A binder for this site had to cover a chemically mixed surface, where aromatic rings and a proline-rich loop lay beside charged side chains and backbone groups that are costly to bury without a partner. The target was a bacterial GmrSD restriction endonucleases N-terminal domain-containing protein, and the starting design was a 79-residue minibinder. Every structure and outcome here was computed, not measured.

Target sequence: MSSEEVLLDIEQQIDKVHTQSLDLSFNELLDMHESGELDISPDYQRLFRWTEGARSRFIESLLLEMPVPPIYVVETENGVYQLIDGLQRFSSYLHLREELIAEHMEIQKGEKLTFSDCDILKSLNGLTYDDLPLALKIKLKRSC

Starting binder: EIIKSFYFEVNKEEYQKILEAVLKKAYKKGFILIDDYFDDDDFFTTRFKNKKSGNWFDLKAKFLEKNRFILQIIFYKKQ

Backbone model:
Amino acid sequence: MSSEEVLLDIEQQIDKVHTQSLDLSFNELLDMHESGELDISPDYQRLFRWTEGARSRFIESLLLEMPVPPIYVVETENGVYQLIDGLQRFSSYLHLREELIAEHMEIQKGEKLTFSDCDILKSLNGLTYDDLPLALKIKLKRSC
Amino acid sequence: EIIKSFYFEVNKEEYQKILEAVLKKAYKKGFILIDDYFDDDDFFTTRFKNKKSGNWFDLKAKFLEKNRFILQIIFYKKQ
């Protein structure tokens, strides 16, 4: 494989990744995952490891508007996106929204995330997504 | 091990500008995100590693108050 072929391929992937990662909210990623437009390989999904407390603290950080590096996806040849980083963060959002399936952690679709270990917004602890006021639900959906 | 570290107190706009500049350069050099977690001091940490050189860096963020954050960047060299 020539270095020229590798560089051209990299440039094409970088351009696609930069365009998609800058505009996607967690709710957009969730919708794409549910429709089959975003794929998470089974081998990658098995790397999900955050505790419920760590998932909760990440969601807390979104409510506090703490900037984080964006989540990256890559568009494949058939137009389906592949998740290539941010598994812990995106899976935490999926759990919050009762859409996570993680058999290695015994999490089934519909199971709720109960906030725990939040140390700044301590009033979150013990709540679920459905317990949140509408304004906070909207804020989380629009988070990147 | 540690080559350099940077510490900033920033608002959201300043953080986004620094983040954009750092990540653009890092991705061109072949760094990829390999981990994210909360460290023992409550910094949200994302770790980026260059597979060719083995060097890595951490971007660490911590909430101080509304629109004020700590951003810390730590560069490591493989031994």

## Candidate 1: F38G and F44L

Binder Phe38, on strand 2, rested against target Arg57 and Phe58. Binder Phe44, on strand 3, sat among target Trp50, Phe58, Met66, Val68 and Arg89. When F38G and F44L went in, predicted affinity fell sharply, and no reliable binding pose emerged. Losing both rings probably removed central hydrophobic packing, though neither could be blamed alone. The starting design remained the running best.

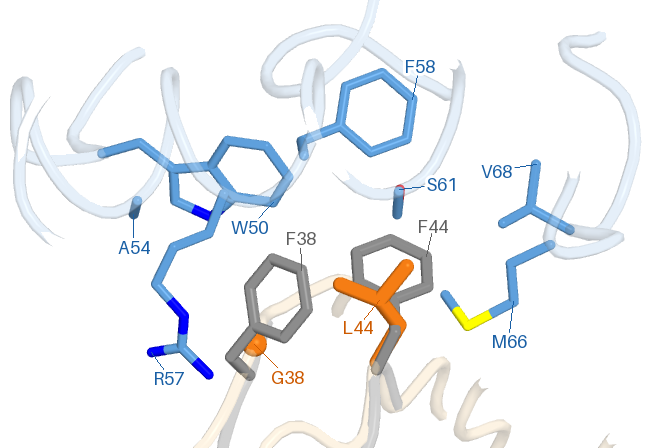
F38G and F44L laid onto the earlier pose near target Trp50, Arg57 and Phe58, with old side chains gray, new ones orange and target residues blue. These views use one predicted model apiece and draw its polar contacts as dashes; the description keeps to bonds found in a majority of the models.

## Candidate 2: Y27R and D36E

Binder Tyr27, on helix 1, touched target Tyr72. Binder Asp36, on strand 2, met target Trp50 and Gln88 and formed a salt bridge with target Arg89. With Y27R and D36E in place, the binder was predicted to bind better, and both were kept.

Arg27 added a salt bridge to target Asp85. Glu36 retained its salt bridge and hydrogen-bonded to the backbone of target Leu87 and Gln88, presumably because its extra methylene gave it the reach. Either mutation could have supplied the gain.

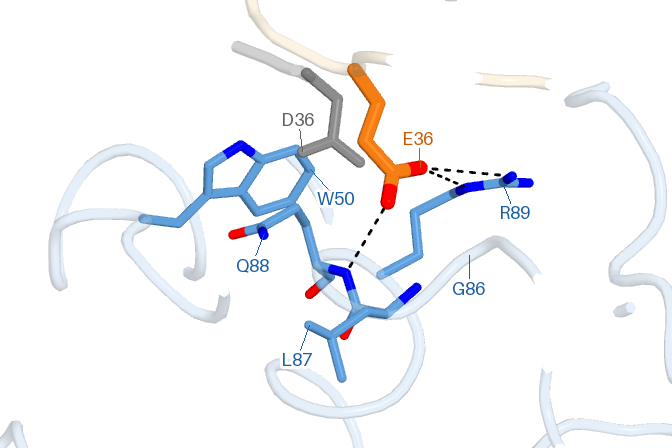
D36E beside target Trp50, Leu87, Gln88 and Arg89.

## Candidate 3: Q16M, L33A and Y37W

Binder Gln16, on helix 1, lay against target Pro67. On strand 2, Leu33 contacted target Asp85 and Tyr37 grazed target Trp50. Together, the mutations left the binder with much weaker predicted binding and were dropped.

Met16 and Ala33 kept the same partners, while Trp37 brushed target Arg49 and Trp50. Binder Leu19 lost target Val68, but the contacts did not explain so large a fall.

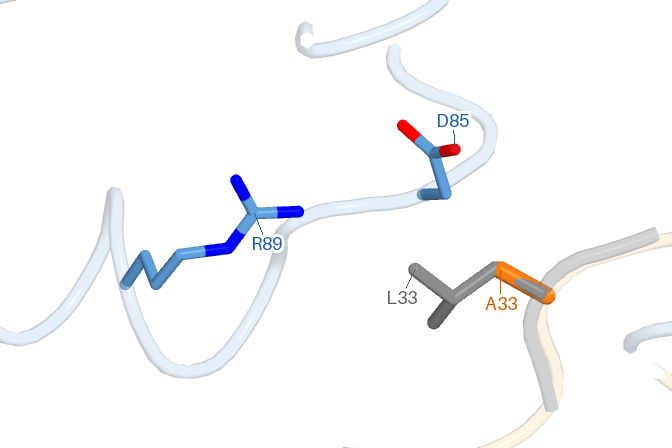
L33A near target Asp85 and Arg89.

## Candidate 4: I34V, F38L and F69Y

Binder Ile34, on strand 2, touched target Leu7, and Phe38 covered target Arg57 and Phe58. Binder Phe69, on strand 5, lay along target Glu65, Met66 and Pro67. In the model, these mutations made the binder far less sticky, and none was kept.

Val34 lost steady contact, although Leu38 retained its partners and Tyr69 hydrogen-bonded to the backbone of target Leu64 and Glu65. Because such bonds replace bonds to water, they may have offered little compensation for smaller hydrophobic side chains.

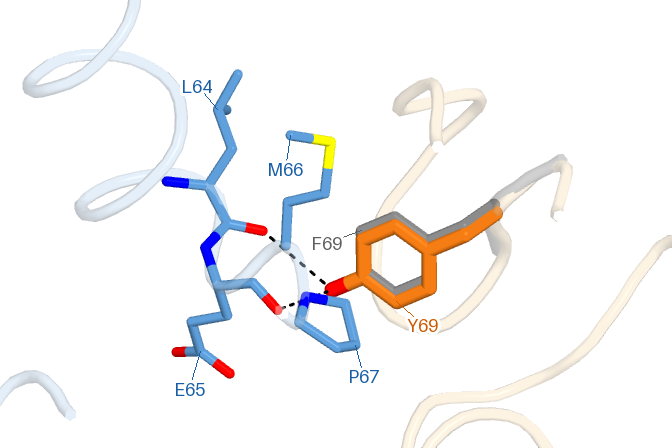
F69Y alongside target Leu64, Glu65, Met66 and Pro67.

## Candidate 5: Y15G, L33A and F63Y

Binder Tyr15, on helix 1, leaned on target Pro67, and Leu33 on target Asp85. Binder Phe63, on strand 4, met target Leu64 and Ile120. After these mutations, the binder was expected to hold on more tightly than the running best, which it replaced.

The pose shifted, and Ala33 made a backbone hydrogen bond with target Asp85. Gly15 only skimmed the proline, while Tyr63 kept its packing. Smaller side chains may have let the binder settle differently. L33A had now appeared in both a loss and a gain, a warning against judging one mutation by its group.

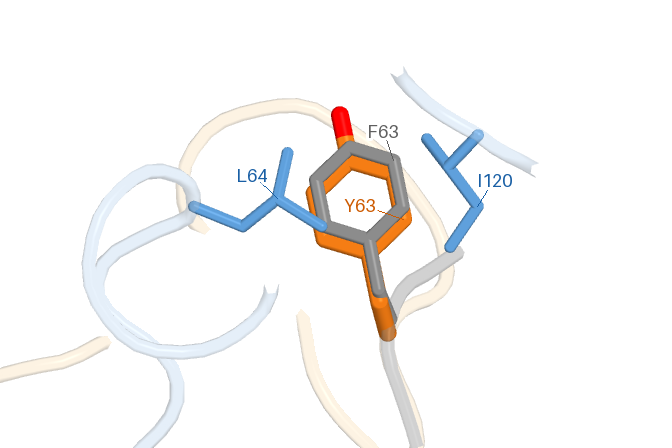
F63Y with target Leu64 and Ile120.

## Candidate 6: E13R, L19I and K77P

Binder Leu19, on helix 1, contacted target Pro67 and Val68, whereas binder Glu13 (helix 1) and Lys77 (strand 5) had no lasting target partner. When the mutations were introduced, predicted affinity roughly held, and the running best stood.

Ile19 touched the same residues, as suited a hydrophobic isomer of leucine. The other positions stayed out of contact, which probably explained their tolerance.

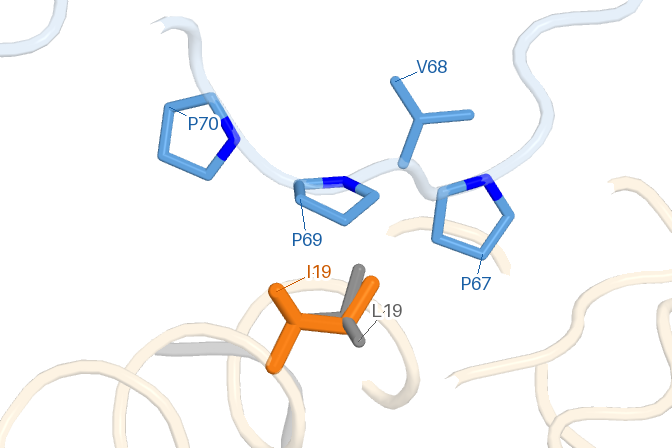
L19I beside target Pro67, Val68 and Pro69.

## Candidate 7: R27Y and D42Q

Binder Arg27 paired with target Asp85. Binder Asp42, on strand 3, paired with target Arg57 but sat near the like charge of target Asp119. With R27Y and D42Q, modelled binding was far worse, so both were discarded.

Tyr27 hydrogen-bonded to target Asp85 and Gln42 to target Asp119, but the salt bridges vanished, as did the backbone bond from binder Ala33. Neutral hydrogen bonds apparently could not cover these losses, even with a repulsion relieved.

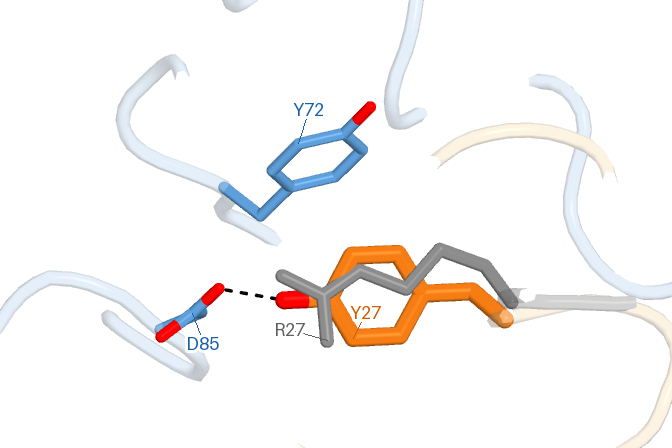
R27Y near target Tyr72 and Asp85, with the old binder laid onto the new pose.

## Candidate 8: R27Q and L59K

Besides its salt bridge, binder Arg27 pressed against target Tyr72. Binder Leu59, on strand 4, just reached target Pro69. R27Q and L59K left the binder binding much less tightly in the prediction and were not retained.

Gln27 lost the salt bridge and only grazed the tyrosine, while Lys59 lay against the proline. Removing a paired charge and placing a new one on a nonpolar surface were both plausible costs.

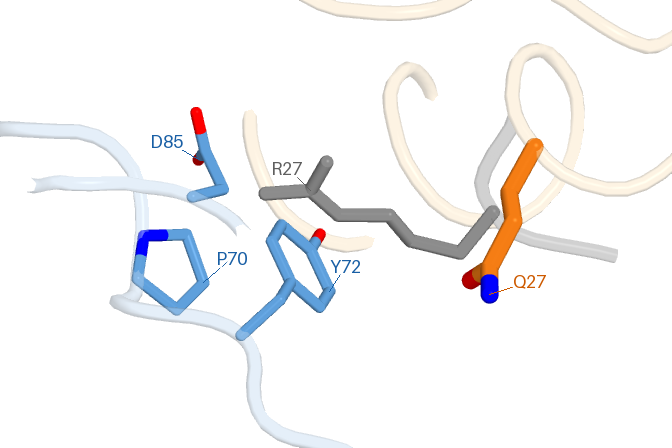
R27Q near target Pro70, Tyr72 and Asp85.

## Candidate 9: L59Y and F69M

Binder Leu59 skimmed target Pro69, and Phe69 spanned target Glu65 through Pro67. By computation, L59Y and F69M rendered the binder less sticky, leaving the running best unchanged.

Tyr59 hydrogen-bonded to the backbone of target Pro67, but Met69 missed target Glu65. Binder Phe44 and Ala61 also lost target Met66, suggesting that packing had loosened beyond the mutated positions.

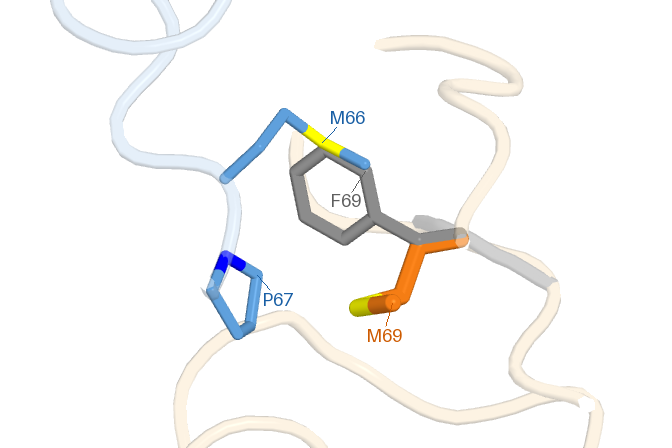
F69M by target Met66 and Pro67, with the old binder laid onto the new pose.

## Candidate 10: R27Y, E36D and F69I

Binder Arg27 engaged target Tyr72 and Asp85, and Glu36 nestled among target Trp50, Gly86, Gln88 and Arg89. Binder Phe69 covered target Glu65 through Pro67. After these mutations, the predicted grip was far looser than that of the running best, which stayed.

Tyr27 made only glancing contacts, Asp36 kept its salt bridge but lost target Gly86 and Gln88, and Ile69 lost target Glu65. Undoing candidate 2 probably contributed, although the effect of F69I could not be separated.

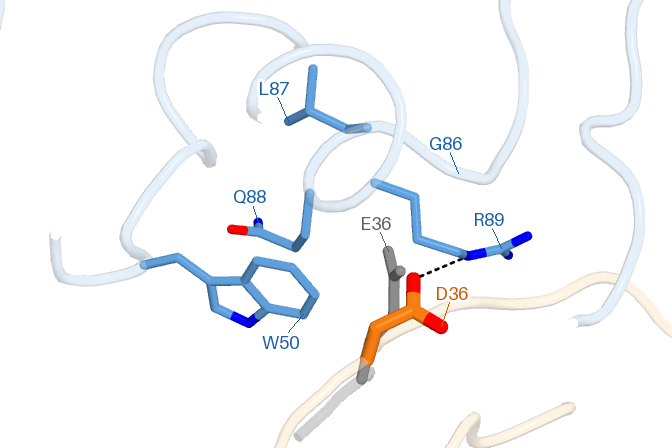
E36D among target Trp50, Gly86, Gln88 and Arg89.

## Candidate 11: Q16N, I32P and Y63H

Binder Gln16 brushed target Pro67, Ile32 on strand 2 met target Ile84, and Tyr63 covered target Leu64 and Ile120. When the mutations went in, computed affinity fell, and they were set aside.

Asn16 and His63 kept their partners in a shifted pose, but Pro32 lost contact and binder Ala33 lost its backbone bond. Proline restricts the backbone and lacks an amide hydrogen, so it may have disturbed the strand.

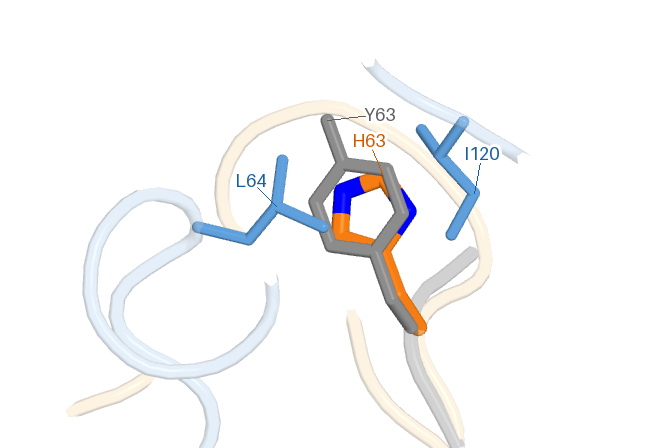
Y63H by target Leu64 and Ile120, with the old binder laid onto the new pose.

## Candidate 12: F44L and F69A

Binder Phe44 filled the patch around target Trp50, Phe58 and Met66, while Phe69 lay along target Glu65 through Pro67. With F44L and F69A in place, the binder was expected to bind worse, and neither was kept.

The pose moved, leaving Leu44 with only target Trp50 and Phe58, and Ala69 with only target Pro67. The smaller side chains seemed unable to span what the rings had covered.

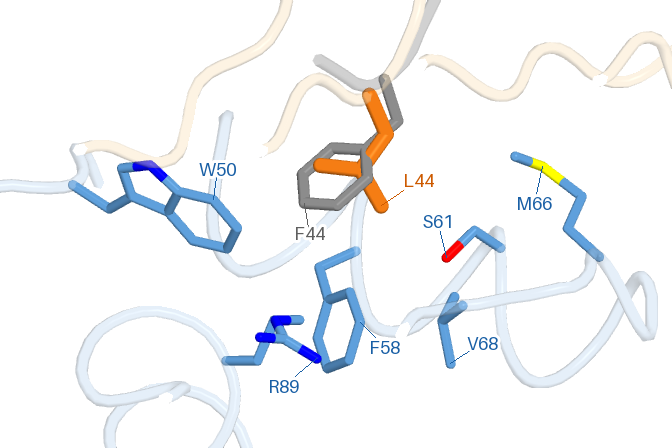
F44L among target Trp50, Phe58, Met66, Val68 and Arg89.

## Candidate 13: L23Y, E36D and Y63F

Binder Leu23, on helix 1, touched target Pro69. Glu36 lay against target Trp50, Gly86, Gln88 and Arg89, and Tyr63 against target Leu64 and Ile120. The mutations left modelled binding weaker and were dropped.

Tyr23 gained a hydrogen bond to target Asp85, and Phe63 kept its partners. However, the pose shifted, Asp36 lost target Gly86, and binder Ala33 lost its backbone bond. The shorter acid was again a suspect, though not isolated.

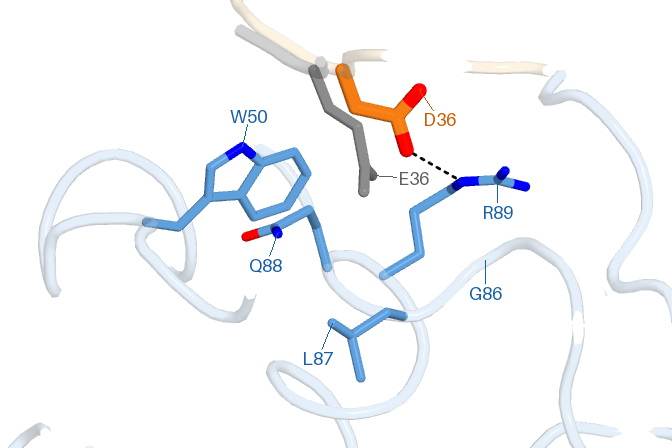
E36D near target Trp50, Gly86, Gln88 and Arg89.

## Candidate 14: Q16M, Y37W and F48Y

Binder Gln16 grazed target Pro67, Tyr37 grazed target Trp50, and Phe48 on strand 3 rested on target Pro69. In the prediction, these mutations made the binder stickier, and it became the running best.

Met16 packed against target Pro67 and Pro70, Tyr48 hydrogen-bonded to target Asp85, and Trp37 remained peripheral. In the shifted pose, that aspartate no longer bonded to binder Ala33 or Arg27. The new hydroxyl and fuller proline coverage were plausible benefits. Q16M and Y37W had also been in candidate 3, so their effect probably depended on the surrounding sequence.

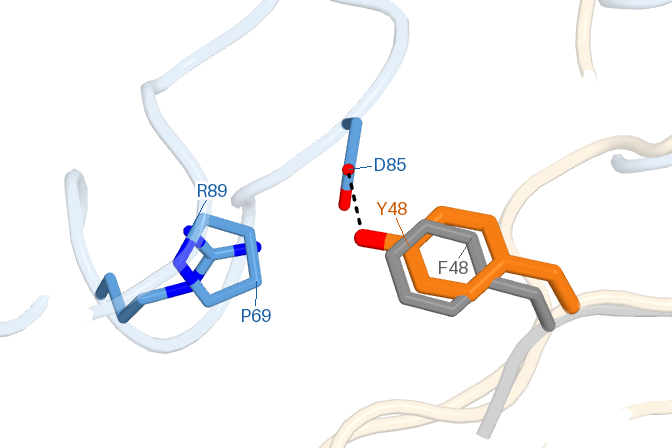
F48Y with target Pro69, Asp85 and Arg89.

## Candidate 15: F38A, F44S and Y63Q

Binder Phe38 and Phe44 shared the surface around target Phe58, while Tyr63 met target Leu64 and Ile120. After these mutations, the binder was predicted to hold on far more loosely than the running best, which was retained.

In an altered pose, Ala38 scarcely reached target Arg57, Ser44 had no stable partner, and Gln63 lost target Ile120. As in candidate 1, stripping aromatic packing was the likely cause.

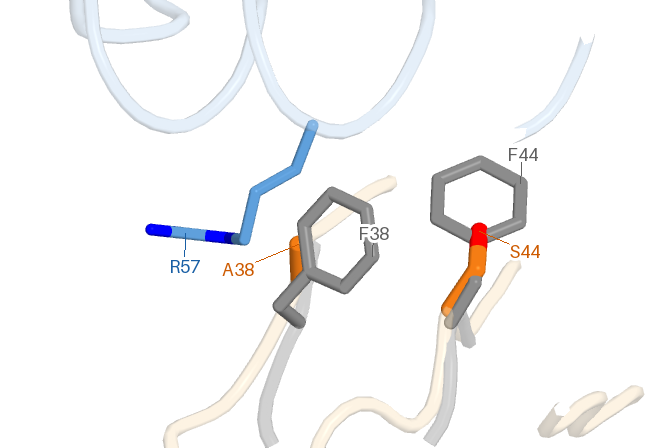
F38A and F44S near target Arg57, with the old binder laid onto the new pose.

## Candidate 16: L23S, R27M and F69H

Binder Leu23 contacted target Pro69, Arg27 target Tyr72, and Phe69 target Glu65 through Pro67. When the mutations were made, expected affinity dropped, so none was carried forward.

Ser23 left the proline and hydrogen-bonded to target Tyr72, Met27 touched target Thr19 and Tyr72, and His69 bonded to the backbone of target Glu65. The new polar contacts perhaps failed to repay the lost nonpolar packing.

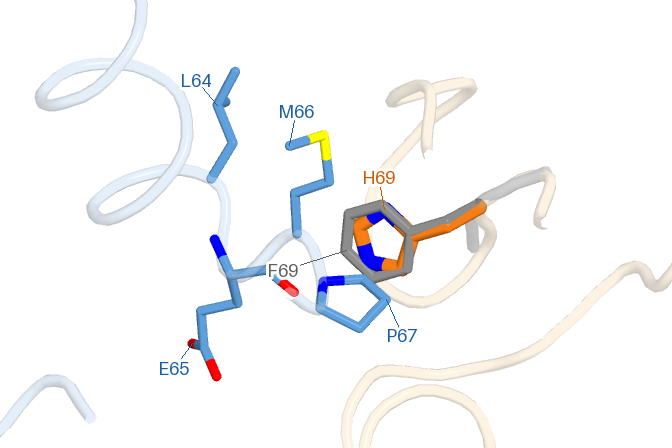
F69H along target Leu64 through Pro67, with the old binder laid onto the new pose.

## Candidate 17: A33I and F69L

Binder Ala33 sat against target Asp85, and Phe69 against target Glu65 through Pro67. With A33I and F69L in place, predicted binding was far worse, and both were rejected.

Ile33 kept its partner, but the pose moved and Leu69 retained only target Pro67, while binder Lys12 gained a salt bridge to target Glu65. The missing ring, the added bulk beside the aspartate, or both could have been responsible.

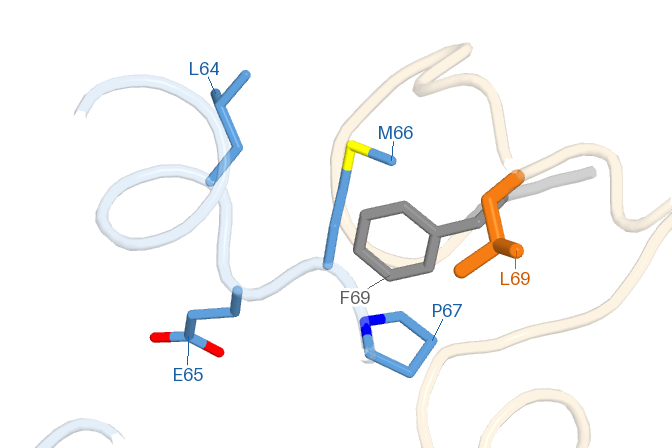
F69L beside target Leu64, Glu65, Met66 and Pro67.

## What the target asked of a binder

The best design overall was candidate 14, predicted to bind far better than the start. It carried Y15G, Q16M, Y27R, L33A, D36E, Y37W, F48Y and F63Y.

Final binder: EIIKSFYFEVNKEEGMKILEAVLKKARKKGFIAIDEWFDDDDFFTTRYKNKKSGNWFDLKAKYLEKNRFILQIIFYKKQ

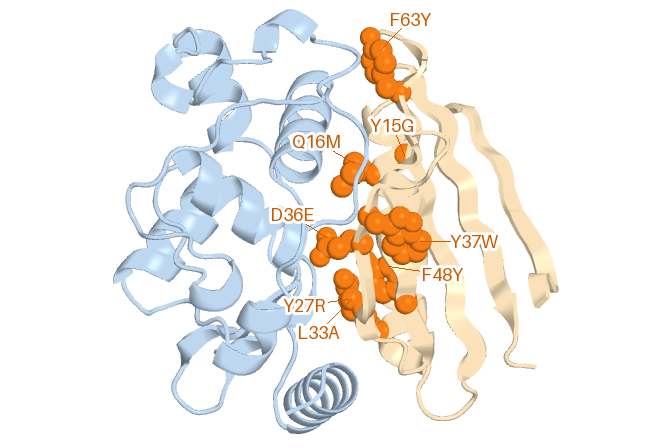
The final complex, with the target pale blue, the binder pale orange and side chains that differ from the start as orange spheres.

The predictions favored an aromatic face on the binder's sheet: Phe38 and Phe44 around target Phe58, Tyr63 on target Leu64 and Ile120, and Phe69 along target Glu65 through Pro67. Nonpolar Met16, Leu19 and Leu23 on the binder's helix covered the target's proline-rich loop.

Among the polar groups, they favored binder Glu36, long enough to reach the target backbone while pairing with target Arg89, and binder Asp42 opposite target Arg57. Around target Tyr72 and Asp85, they favored the binder's long, positive Arg27, small Ala33 and hydrogen-bonding Tyr48.

They disfavored shrinking the central rings, replacing binder Phe69 even with another aromatic, putting proline in strand 2, and trading salt bridges or nonpolar packing for neutral hydrogen bonds. Since every candidate combined mutations, each single-position preference remained an inference.